The site on this target, a thiol-disulfide isomerase/thioredoxin from Flavobacteriaceae, mixes tryptophan rings with acidic and basic side chains. A binder there has to cover broad, largely nonpolar surfaces without stranding the polar groups among them. A 118-residue nanobody was varied against this site, each trial starting from the best design so far. All structures and changes in binding were computed from modelled interfaces, and none was measured.

Target sequence: MMRYSFLIGIVFLMISCKKRVETQFSELALKETLVSIKGDTLQFNQVLKKYQGKKTLIDVWATWCGDCIKGMPKIVDLQKKYPNVNYLFISIDESLEDLQKGVKKYEVKGEHYLLPSKWEGDFSKFLDLSWIPRYLAIDEQGKILVFNEVDANAKEIQNALK

Starting nanobody: QVKLEESGGGLVQAGGSLRLSCAASGRTSDISAMGWFRQTPGKERELVAAIYGSGGYTHYADSVKGRFTISRDNAKSTVYLQMNSLKPEDTAVYYCAAREFGRPADYWGPGTQVTVSS

Modelled complex:
Amino acid sequence: MMRYSFLIGIVFLMISCKKRVETQFSELALKETLVSIKGDTLQFNQVLKKYQGKKTLIDVWATWCGDCIKGMPKIVDLQKKYPNVNYLFISIDESLEDLQKGVKKYEVKGEHYLLPSKWEGDFSKFLDLSWIPRYLAIDEQGKILVFNEVDANAKEIQNALK
Amino acid sequence: QVKLEESGGGLVQAGGSLRLSCAASGRTSDISAMGWFRQTPGKERELVAAIYGSGGYTHYADSVKGRFTISRDNAKSTVYLQMNSLKPEDTAVYYCAAREFGRPADYWGPGTQVTVSS
């Protein structure tokens, strides 16, 4: 008797959710507008170029996000363990003023930019952003090593930043 | 730990309305965000709406803005999705999800089918 049960099992597995992983930022994501903590407007690719030669942890967060704030001690631990990594915070706060107040209030150390397009721009669409905090890790040349992580202590994040 | 249970799904004609409910039970005090996702066969689960914290910050997928409203009743640990002006494209299994800080994965409900007929 042939194995019809095996074939049925294969069909059900093919119905499962697809997991999307990217290793390079799209051209549209790279052209995304960011605003520095000082109020200067620039593109995401210009920010990445500024930090070329270092690994980068990207933390997509907001000052109103309780989980983002609760996760900051883990980021501080990473900063102590991997001080040569660039820590890039991309905020989806409503205004630069909100971001500036929150960075001061929570004493968040690193490189800070506002993402004015928030959930709906090309950067967030490229990430398929649904929850924050969202972490990415990129290498010294801008290649994505970790595309989608929600825990700064994840083994994949640790491995990428070594 | 946390159990999520959806209700309110069903069959409705285009232009109609449904209200989904998601009751959270168990250890709910540390739930920081709740939301609704939907999935059609062969596609990735997509965000529909989310509500964060006690401050009531909400956001919506572009495809549902102006038609769907997420709300929560903190006393009942329940989140709602009011779905108005339904379209056949809204046909999907709708999943409630909850985020608890410090957990390795989100909590998910079993899903409820919404079918919008033309």

Numbering runs sequentially along each chain and follows no antibody scheme. At the start, the binder's CDR2 lay against target Trp64, Trp119, Trp131 and Ile132, while CDR1 and CDR3 reached Trp131 and the helix bearing Asp67. Framework residues also met target Ser130, Trp131 and Glu120.

## Trial 1: D106F

D106F replaced a CDR3 aspartate that hydrogen-bonded to target Trp131. Relative to the starting design, the change weakened the predicted interaction. The variant could not be placed reliably, so its contacts were unknown, but phenylalanine cannot accept the hydrogen bond that an indole NH offers.

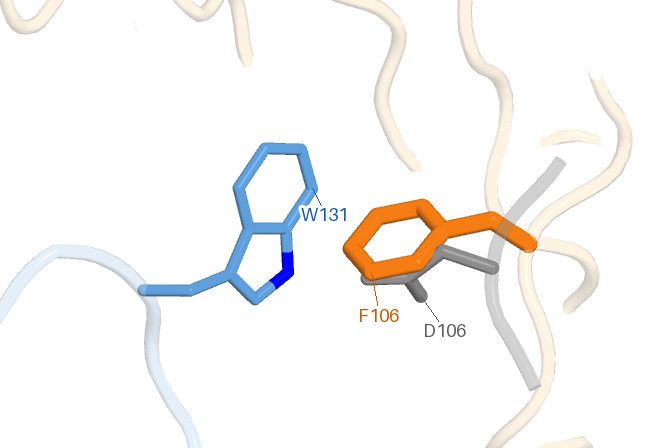
D106F is shown with target Trp131, with the old side chain in gray, the new one in orange and the target in blue. These views use one predicted model apiece and draw its polar contacts as dashes; the discussion ignores those that don't recur across predictions.

## Trial 2: Y52A

Y52A removed a CDR2 ring that lay against target Trp64, Trp119, Trp131 and Ile132 and hydrogen-bonded to the Ile132 backbone. It left the nanobody a much weaker predicted binder, with no dependable binding position. A methyl group was probably too small to fill the space among these residues.

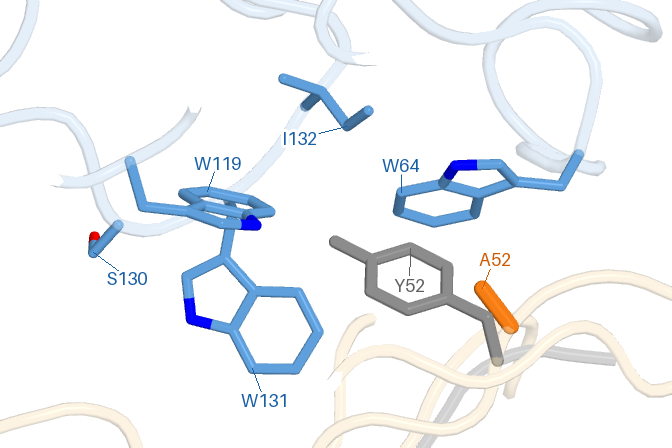
Y52A is shown with target Trp64, Trp119, Ser130, Trp131 and Ile132.

## Trial 3: G55S

G55S added a side chain at a CDR2 position with no persistent target contact. Following the change, the complex showed improved predicted binding, and the serine was kept. Ser55 rested against target Trp64 and hydrogen-bonded to its backbone, although binder Tyr52 lost touch with Trp119. A small hydroxyl side chain apparently suited the exposed main chain beside this ring.

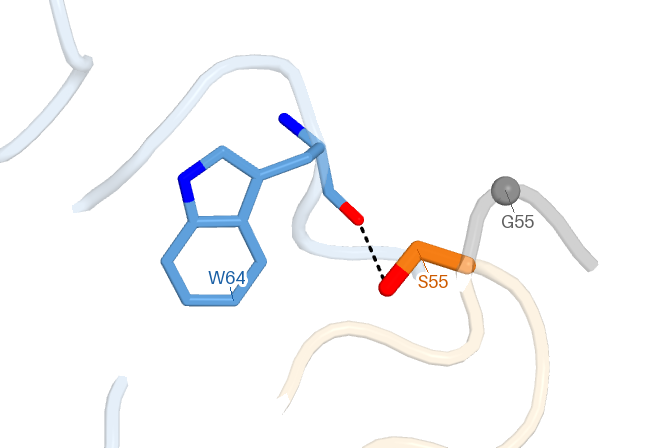
G55S is shown with target Trp64.

## Trial 4: D106F

D106F was applied to the Ser55 design, in which binder Asp106 both touched and hydrogen-bonded to target Trp131. The variant was predicted to bind less well and was dropped. Phe106 kept the packing but lost the hydrogen bond, and in this background the ring seemed not to repay that loss.

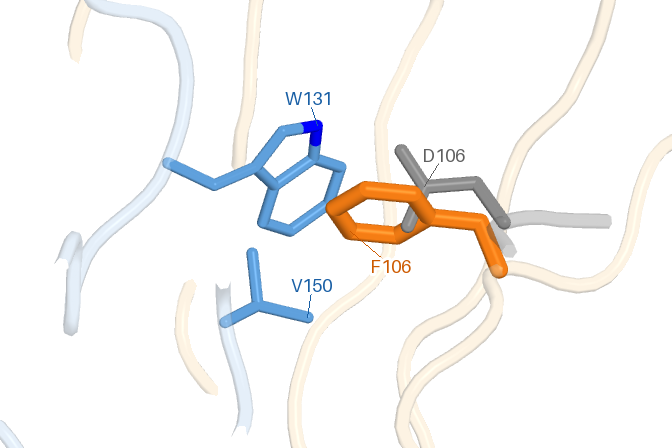
D106F is shown with target Trp131 and Val150.

## Trial 5: Y52F and P104K

Y52F removed the hydroxyl from a ring that contacted target Trp64, Trp131 and Ile132 and hydrogen-bonded to the Ile132 backbone. P104K replaced a CDR3 proline that only grazed target Lys19 and Val150. The variant was expected to bind more tightly than the best design so far, and both changes were retained.

Phe52 gave up Ile132 and lay against Trp64, Trp119 and Trp131. Lys104 formed a salt bridge with target Glu149 and a hydrogen bond to the Asn148 backbone. A long, positive side chain plausibly suited that acidic edge, but this trial did not separate the contributions.

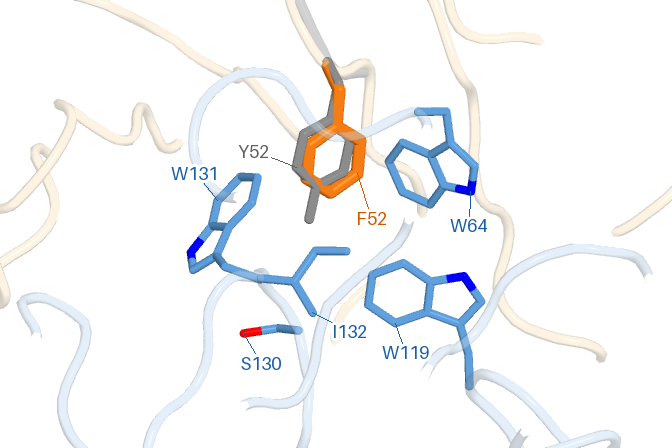
Y52F is shown with target Trp64, Trp119, Ser130, Trp131 and Ile132.

## Trial 6: S32P and S55V

S32P replaced a CDR1 serine hydrogen-bonded to target Asp67, and S55V replaced the serine that touched Trp64 and bonded to its backbone. Their computed effect on binding was strongly unfavorable. The binder shifted, and neither new residue held a lasting contact. The loss of either hydroxyl, or the constraint proline places on a loop, could have been responsible.

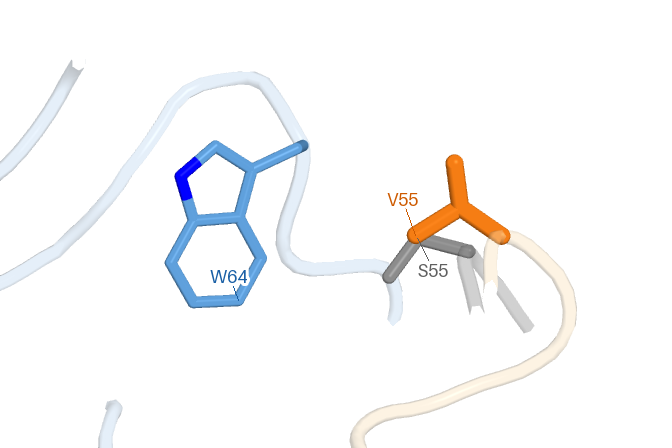
S55V is shown with target Trp64.

## Trial 7: F52Y

F52Y restored the hydroxyl to the ring lying against target Trp64, Trp119 and Trp131. Relative to the best design so far, it made the modelled interaction weaker, so Phe52 stayed. Tyr52 touched Trp64 and Ile132 and regained the backbone hydrogen bond, but left Trp119 and Trp131. In this background, the wider tryptophan contact may have been worth more.

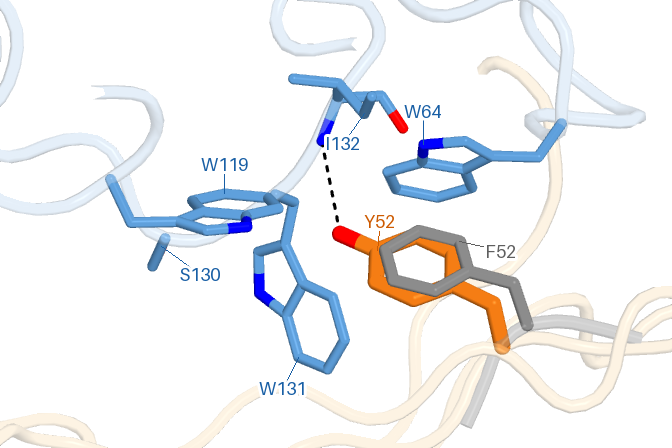
F52Y is shown with target Trp64, Trp119, Ser130, Trp131 and Ile132.

## Trial 8: I31T and D106F

I31T altered a CDR1 residue with no stable target contact, while D106F replaced the aspartate that touched and hydrogen-bonded to target Trp131. Together they left the nanobody a stronger predicted binder, and both were carried forward.

Thr31 met target Gly66 and hydrogen-bonded to Asp67, including through the main chains, while Phe106 lay against Trp131. Binder Phe52 traded Trp131 for Ile132, Arg99 reached Val150, and Lys65 paired with Glu120. Binder Phe37 and Asp62 stopped touching Ser130 and Glu120, respectively. Since D106F alone had lowered predicted binding in earlier backgrounds, a hydroxyl beside Asp67 was an attractive explanation, but I31T was never tested alone.

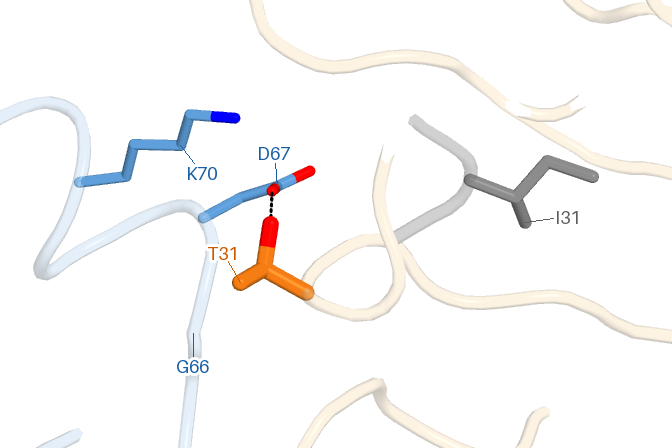
I31T is shown with target Gly66, Asp67 and Lys70, with the old binder laid onto the new pose.

## Trial 9: F101L

F101L replaced a CDR3 ring spread over target Asp67, Lys70, Gly71 and Lys74. Following the change, the complex showed impaired binding in the model. Leu101 reached only Asp67 and Lys70. Binder Thr31 also lost Gly66 and Asp67, while Phe52 regained Trp131. A flat ring probably covered the helix surface at Gly71 better than a shorter, branched side chain could.

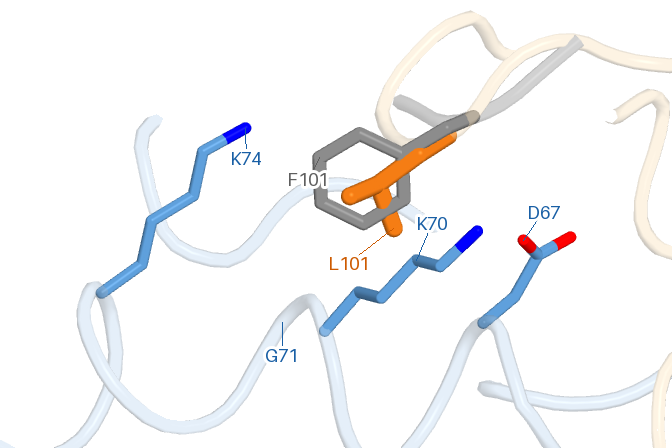
F101L is shown with target Asp67, Lys70, Gly71 and Lys74.

## Trial 10: H59P and R99T

H59P replaced a CDR2 histidine resting on target Trp119, and R99T shortened a CDR3 arginine lying against Trp131 and Val150. The variant was predicted to bind far worse, and no trustworthy arrangement emerged. Both changes removed a planar group from beside a tryptophan, and proline may also have distorted the binder's strand. Their effects could not be separated.

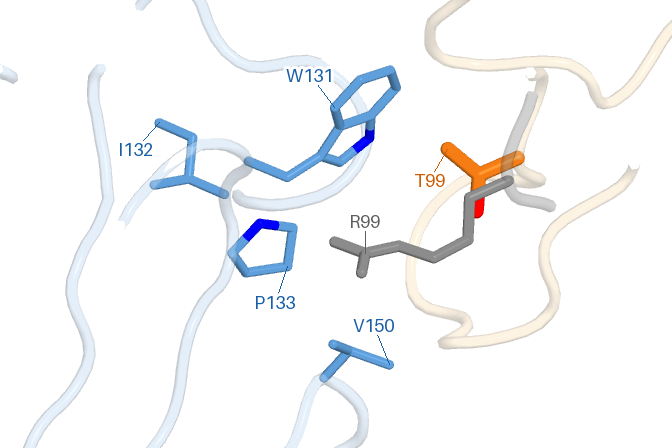
R99T is shown with target Trp131, Ile132, Pro133 and Val150, with the variant laid onto the earlier design's pose.

## Trial 11: Y57S

Y57S removed a CDR2 ring that touched target Trp64 and Trp119 and hydrogen-bonded to Glu94 and Trp119. The variant was expected to bind less tightly than the best design so far. Ser57 kept only Trp64, presumably because its hydroxyl could not reach as far as that of tyrosine. Binder Thr31 again lost its contacts as Phe52 gained Trp131.

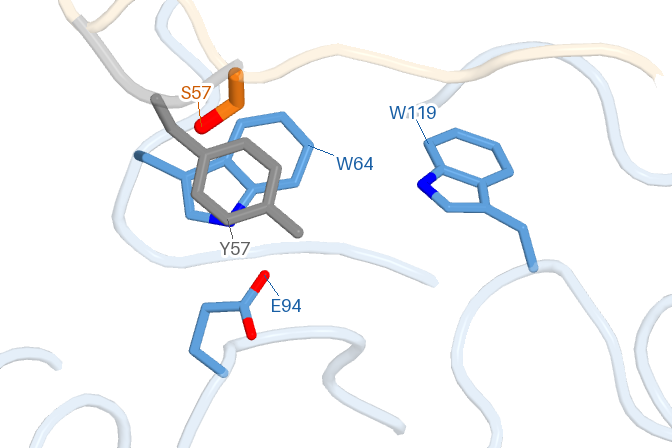
Y57S is shown with target Trp64, Glu94 and Trp119.

## Trial 12: G102K and R103Y

G102K and R103Y changed neighboring CDR3 residues that only brushed target Val150 and, in the case of Gly102, Asp151. The predicted effect on binding was strongly unfavorable, and the variant had no reliable placement. Such faint original contacts did not explain the loss, although the loop may have depended on the flexibility of glycine.

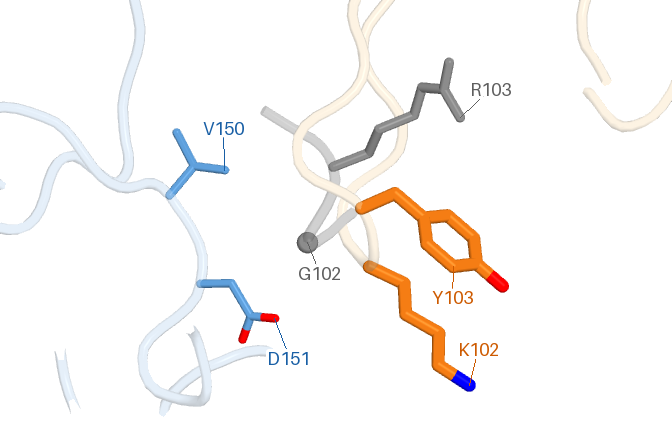
R103Y and G102K are shown with target Val150 and Asp151, with the variant laid onto the earlier design's pose.

## Trial 13: S55D and F101L

S55D put a charge on the residue that touched and hydrogen-bonded to target Trp64, and F101L removed the ring covering Asp67, Lys70, Gly71 and Lys74. Relative to the best design so far, they weakened the computed interaction. Asp55 made no lasting contact, Leu101 kept only Lys70, and binder Thr31 disengaged while Phe52 gained Trp131. A carboxylate cannot replace serine as a hydrogen-bond donor, but F101L was already unfavorable alone, so the cost of Asp55 remained uncertain.

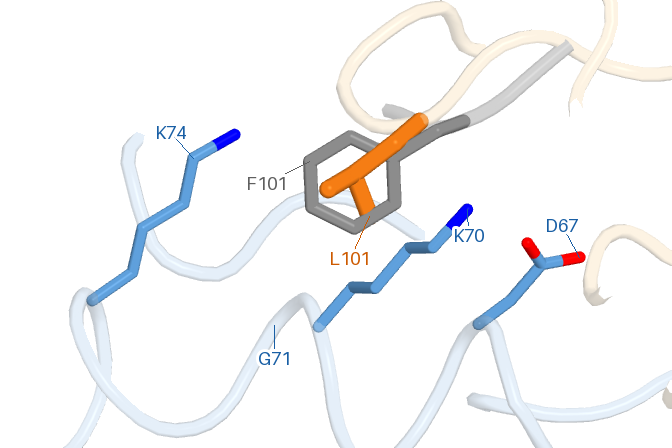
F101L is shown with target Asp67, Lys70, Gly71 and Lys74.

## Trial 14: R99K

R99K kept the positive charge of the residue lying against target Trp131 and Val150. It left the nanobody a much weaker predicted binder. Lys99 retained only Trp131, and binder Thr31 lost its contacts. New contacts of binder Phe52 with Trp131, Ser54 with the Gly66 backbone and Lys104 with Glu149 did not compensate. The position seemed to need the reach and flat guanidinium group of arginine, beyond its charge.

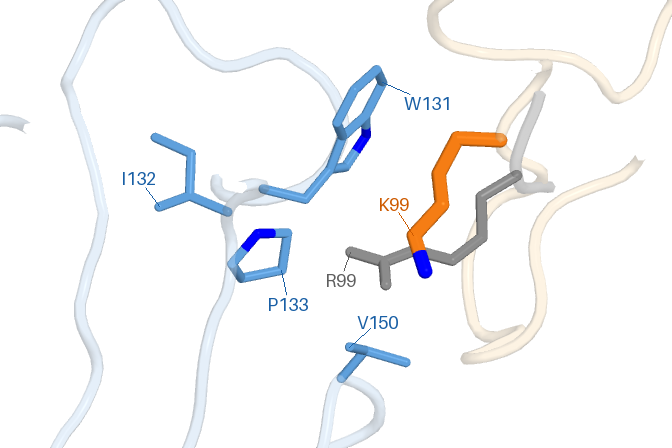
R99K is shown with target Trp131, Ile132, Pro133 and Val150.

## Trial 15: M34W

M34W enlarged a CDR1 residue in only marginal contact with target Trp131. Following the change, the complex showed poorer predicted binding. Trp34 came no more firmly into contact, while binder Thr31 let go of the target and Phe52 gained Trp131. This position usually faces the nanobody core, so the added bulk may have displaced CDR1.

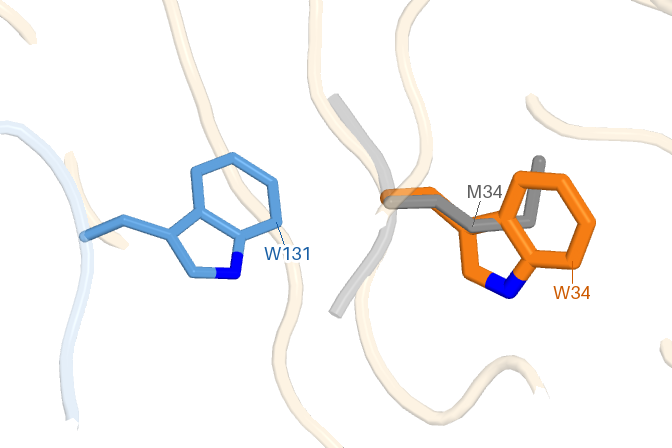
M34W is shown with target Trp131.

## Trial 16: F52Y

F52Y was applied to the design carrying Thr31 and Phe106, in which binder Phe52 touched target Trp64, Trp119 and Ile132. The variant was predicted to bind better, and the tyrosine was kept. Tyr52 lay against Trp64, Cys65 and Ile132 and hydrogen-bonded to the Ile132 backbone. It left Trp119, and binder Tyr57 lost its Glu94 bond and its packing against Trp119.

The same change had been unfavorable in trial 7. Here the ring had already moved from Trp131 to Ile132, so the hydroxyl may have gained its bond at less cost.

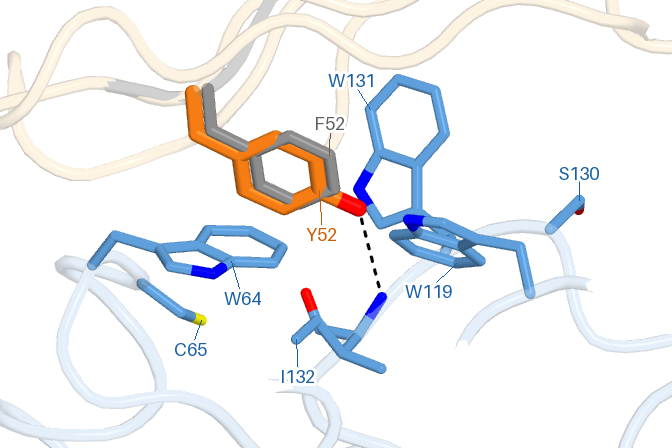
F52Y is shown with target Trp64, Cys65, Trp119, Ser130, Trp131 and Ile132.

## Trial 17: Y52W and Y57N

Y52W enlarged the ring that touched target Trp64, Cys65 and Ile132 and bonded to the Ile132 backbone. Y57N replaced the tyrosine that touched Trp64 and hydrogen-bonded to Trp119. The variant was expected to bind less tightly than the best design so far.

Trp52 kept the earlier contacts and added Trp119 and Trp131, and binder His59 engaged Ser130. However, Asn57 kept only Trp64, and binder Lys104 lost its salt bridge with Glu149. Shortening residue 57 may have been costly, as in trial 11, but neither change was isolated.

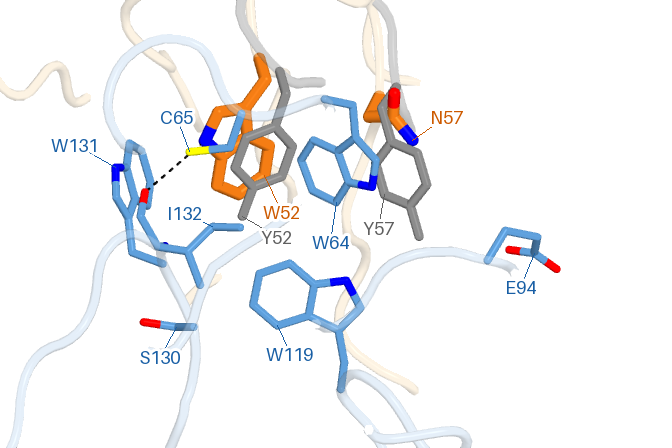
Y52W and Y57N are shown with target Trp64, Cys65, Glu94, Trp119, Ser130, Trp131 and Ile132.

## Trial 18: S55F and Y57D

S55F and Y57D replaced residues that both touched target Trp64 and hydrogen-bonded to its backbone and to Trp119, respectively. Their modelled effect on binding was strongly unfavorable, and no credible complex emerged. Phenylalanine may have crowded Trp64, or aspartate may have been repelled by target Glu94.

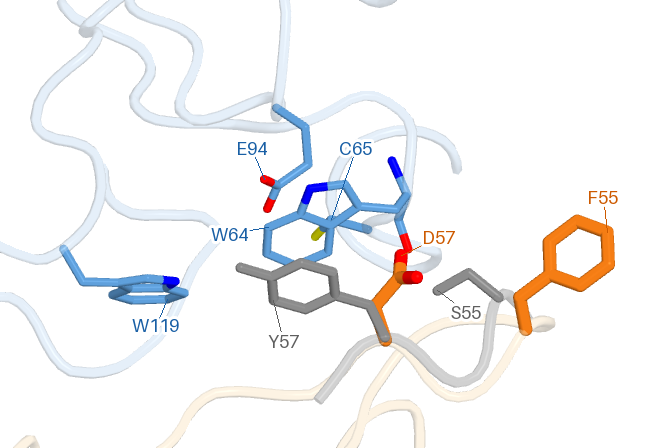
Y57D and S55F are shown with target Trp64, Cys65, Glu94 and Trp119, with the variant laid onto the earlier design's pose.

## The final design

The best design overall came from trial 16 and differed from the start by I31T, G55S, P104K and D106F. Its interface was modelled with confidence, and it was predicted to bind far better than the starting nanobody.

Final nanobody: QVKLEESGGGLVQAGGSLRLSCAASGRTSDTSAMGWFRQTPGKERELVAAIYGSSGYTHYADSVKGRFTISRDNAKSTVYLQMNSLKPEDTAVYYCAAREFGRKAFYWGPGTQVTVSS

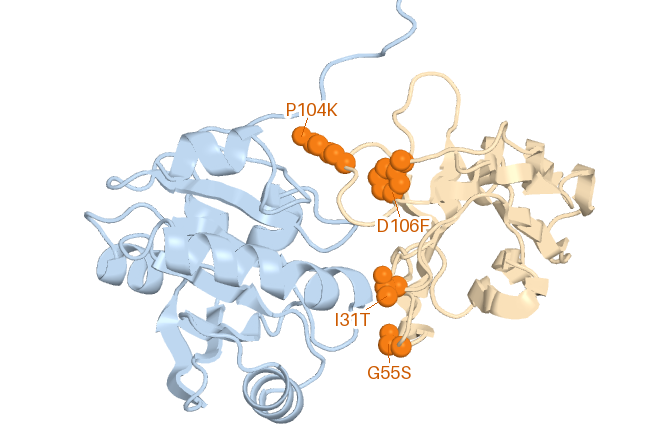
The whole final complex is shown with the target in pale blue, the binder in pale orange and the side chains that differ from the start as orange spheres.

## What the predictions favored

The predictions favored an aromatic ring at binder position 52, between target Trp64 and Ile132, with the choice of tyrosine or phenylalanine depending on the rest of the design. Beside it, they favored a small hydrogen-bond donor, Ser55, at the Trp64 backbone, and Tyr57 spanning Trp64 and Trp119. In CDR3, they favored Arg99 against target Trp131 and Val150, and Phe101 across the helix from Asp67 to Lys74.

The best design also placed the hydroxyls of Thr31 and Ser32 near target Asp67 and the charge of Lys104 at Glu149, although these were changed only in pairs. Phe106 on Trp131 was favored only alongside Thr31, whose contacts were often lost after changes elsewhere.

The predictions argued against shrinking the rings at binder positions 52, 57 and 101, substituting lysine for Arg99, or putting tryptophan at 34. With less certainty, since the changes came in pairs, they also argued against proline at 32 or 59, nonpolar or acidic residues at 55, and replacing Gly102 and Arg103.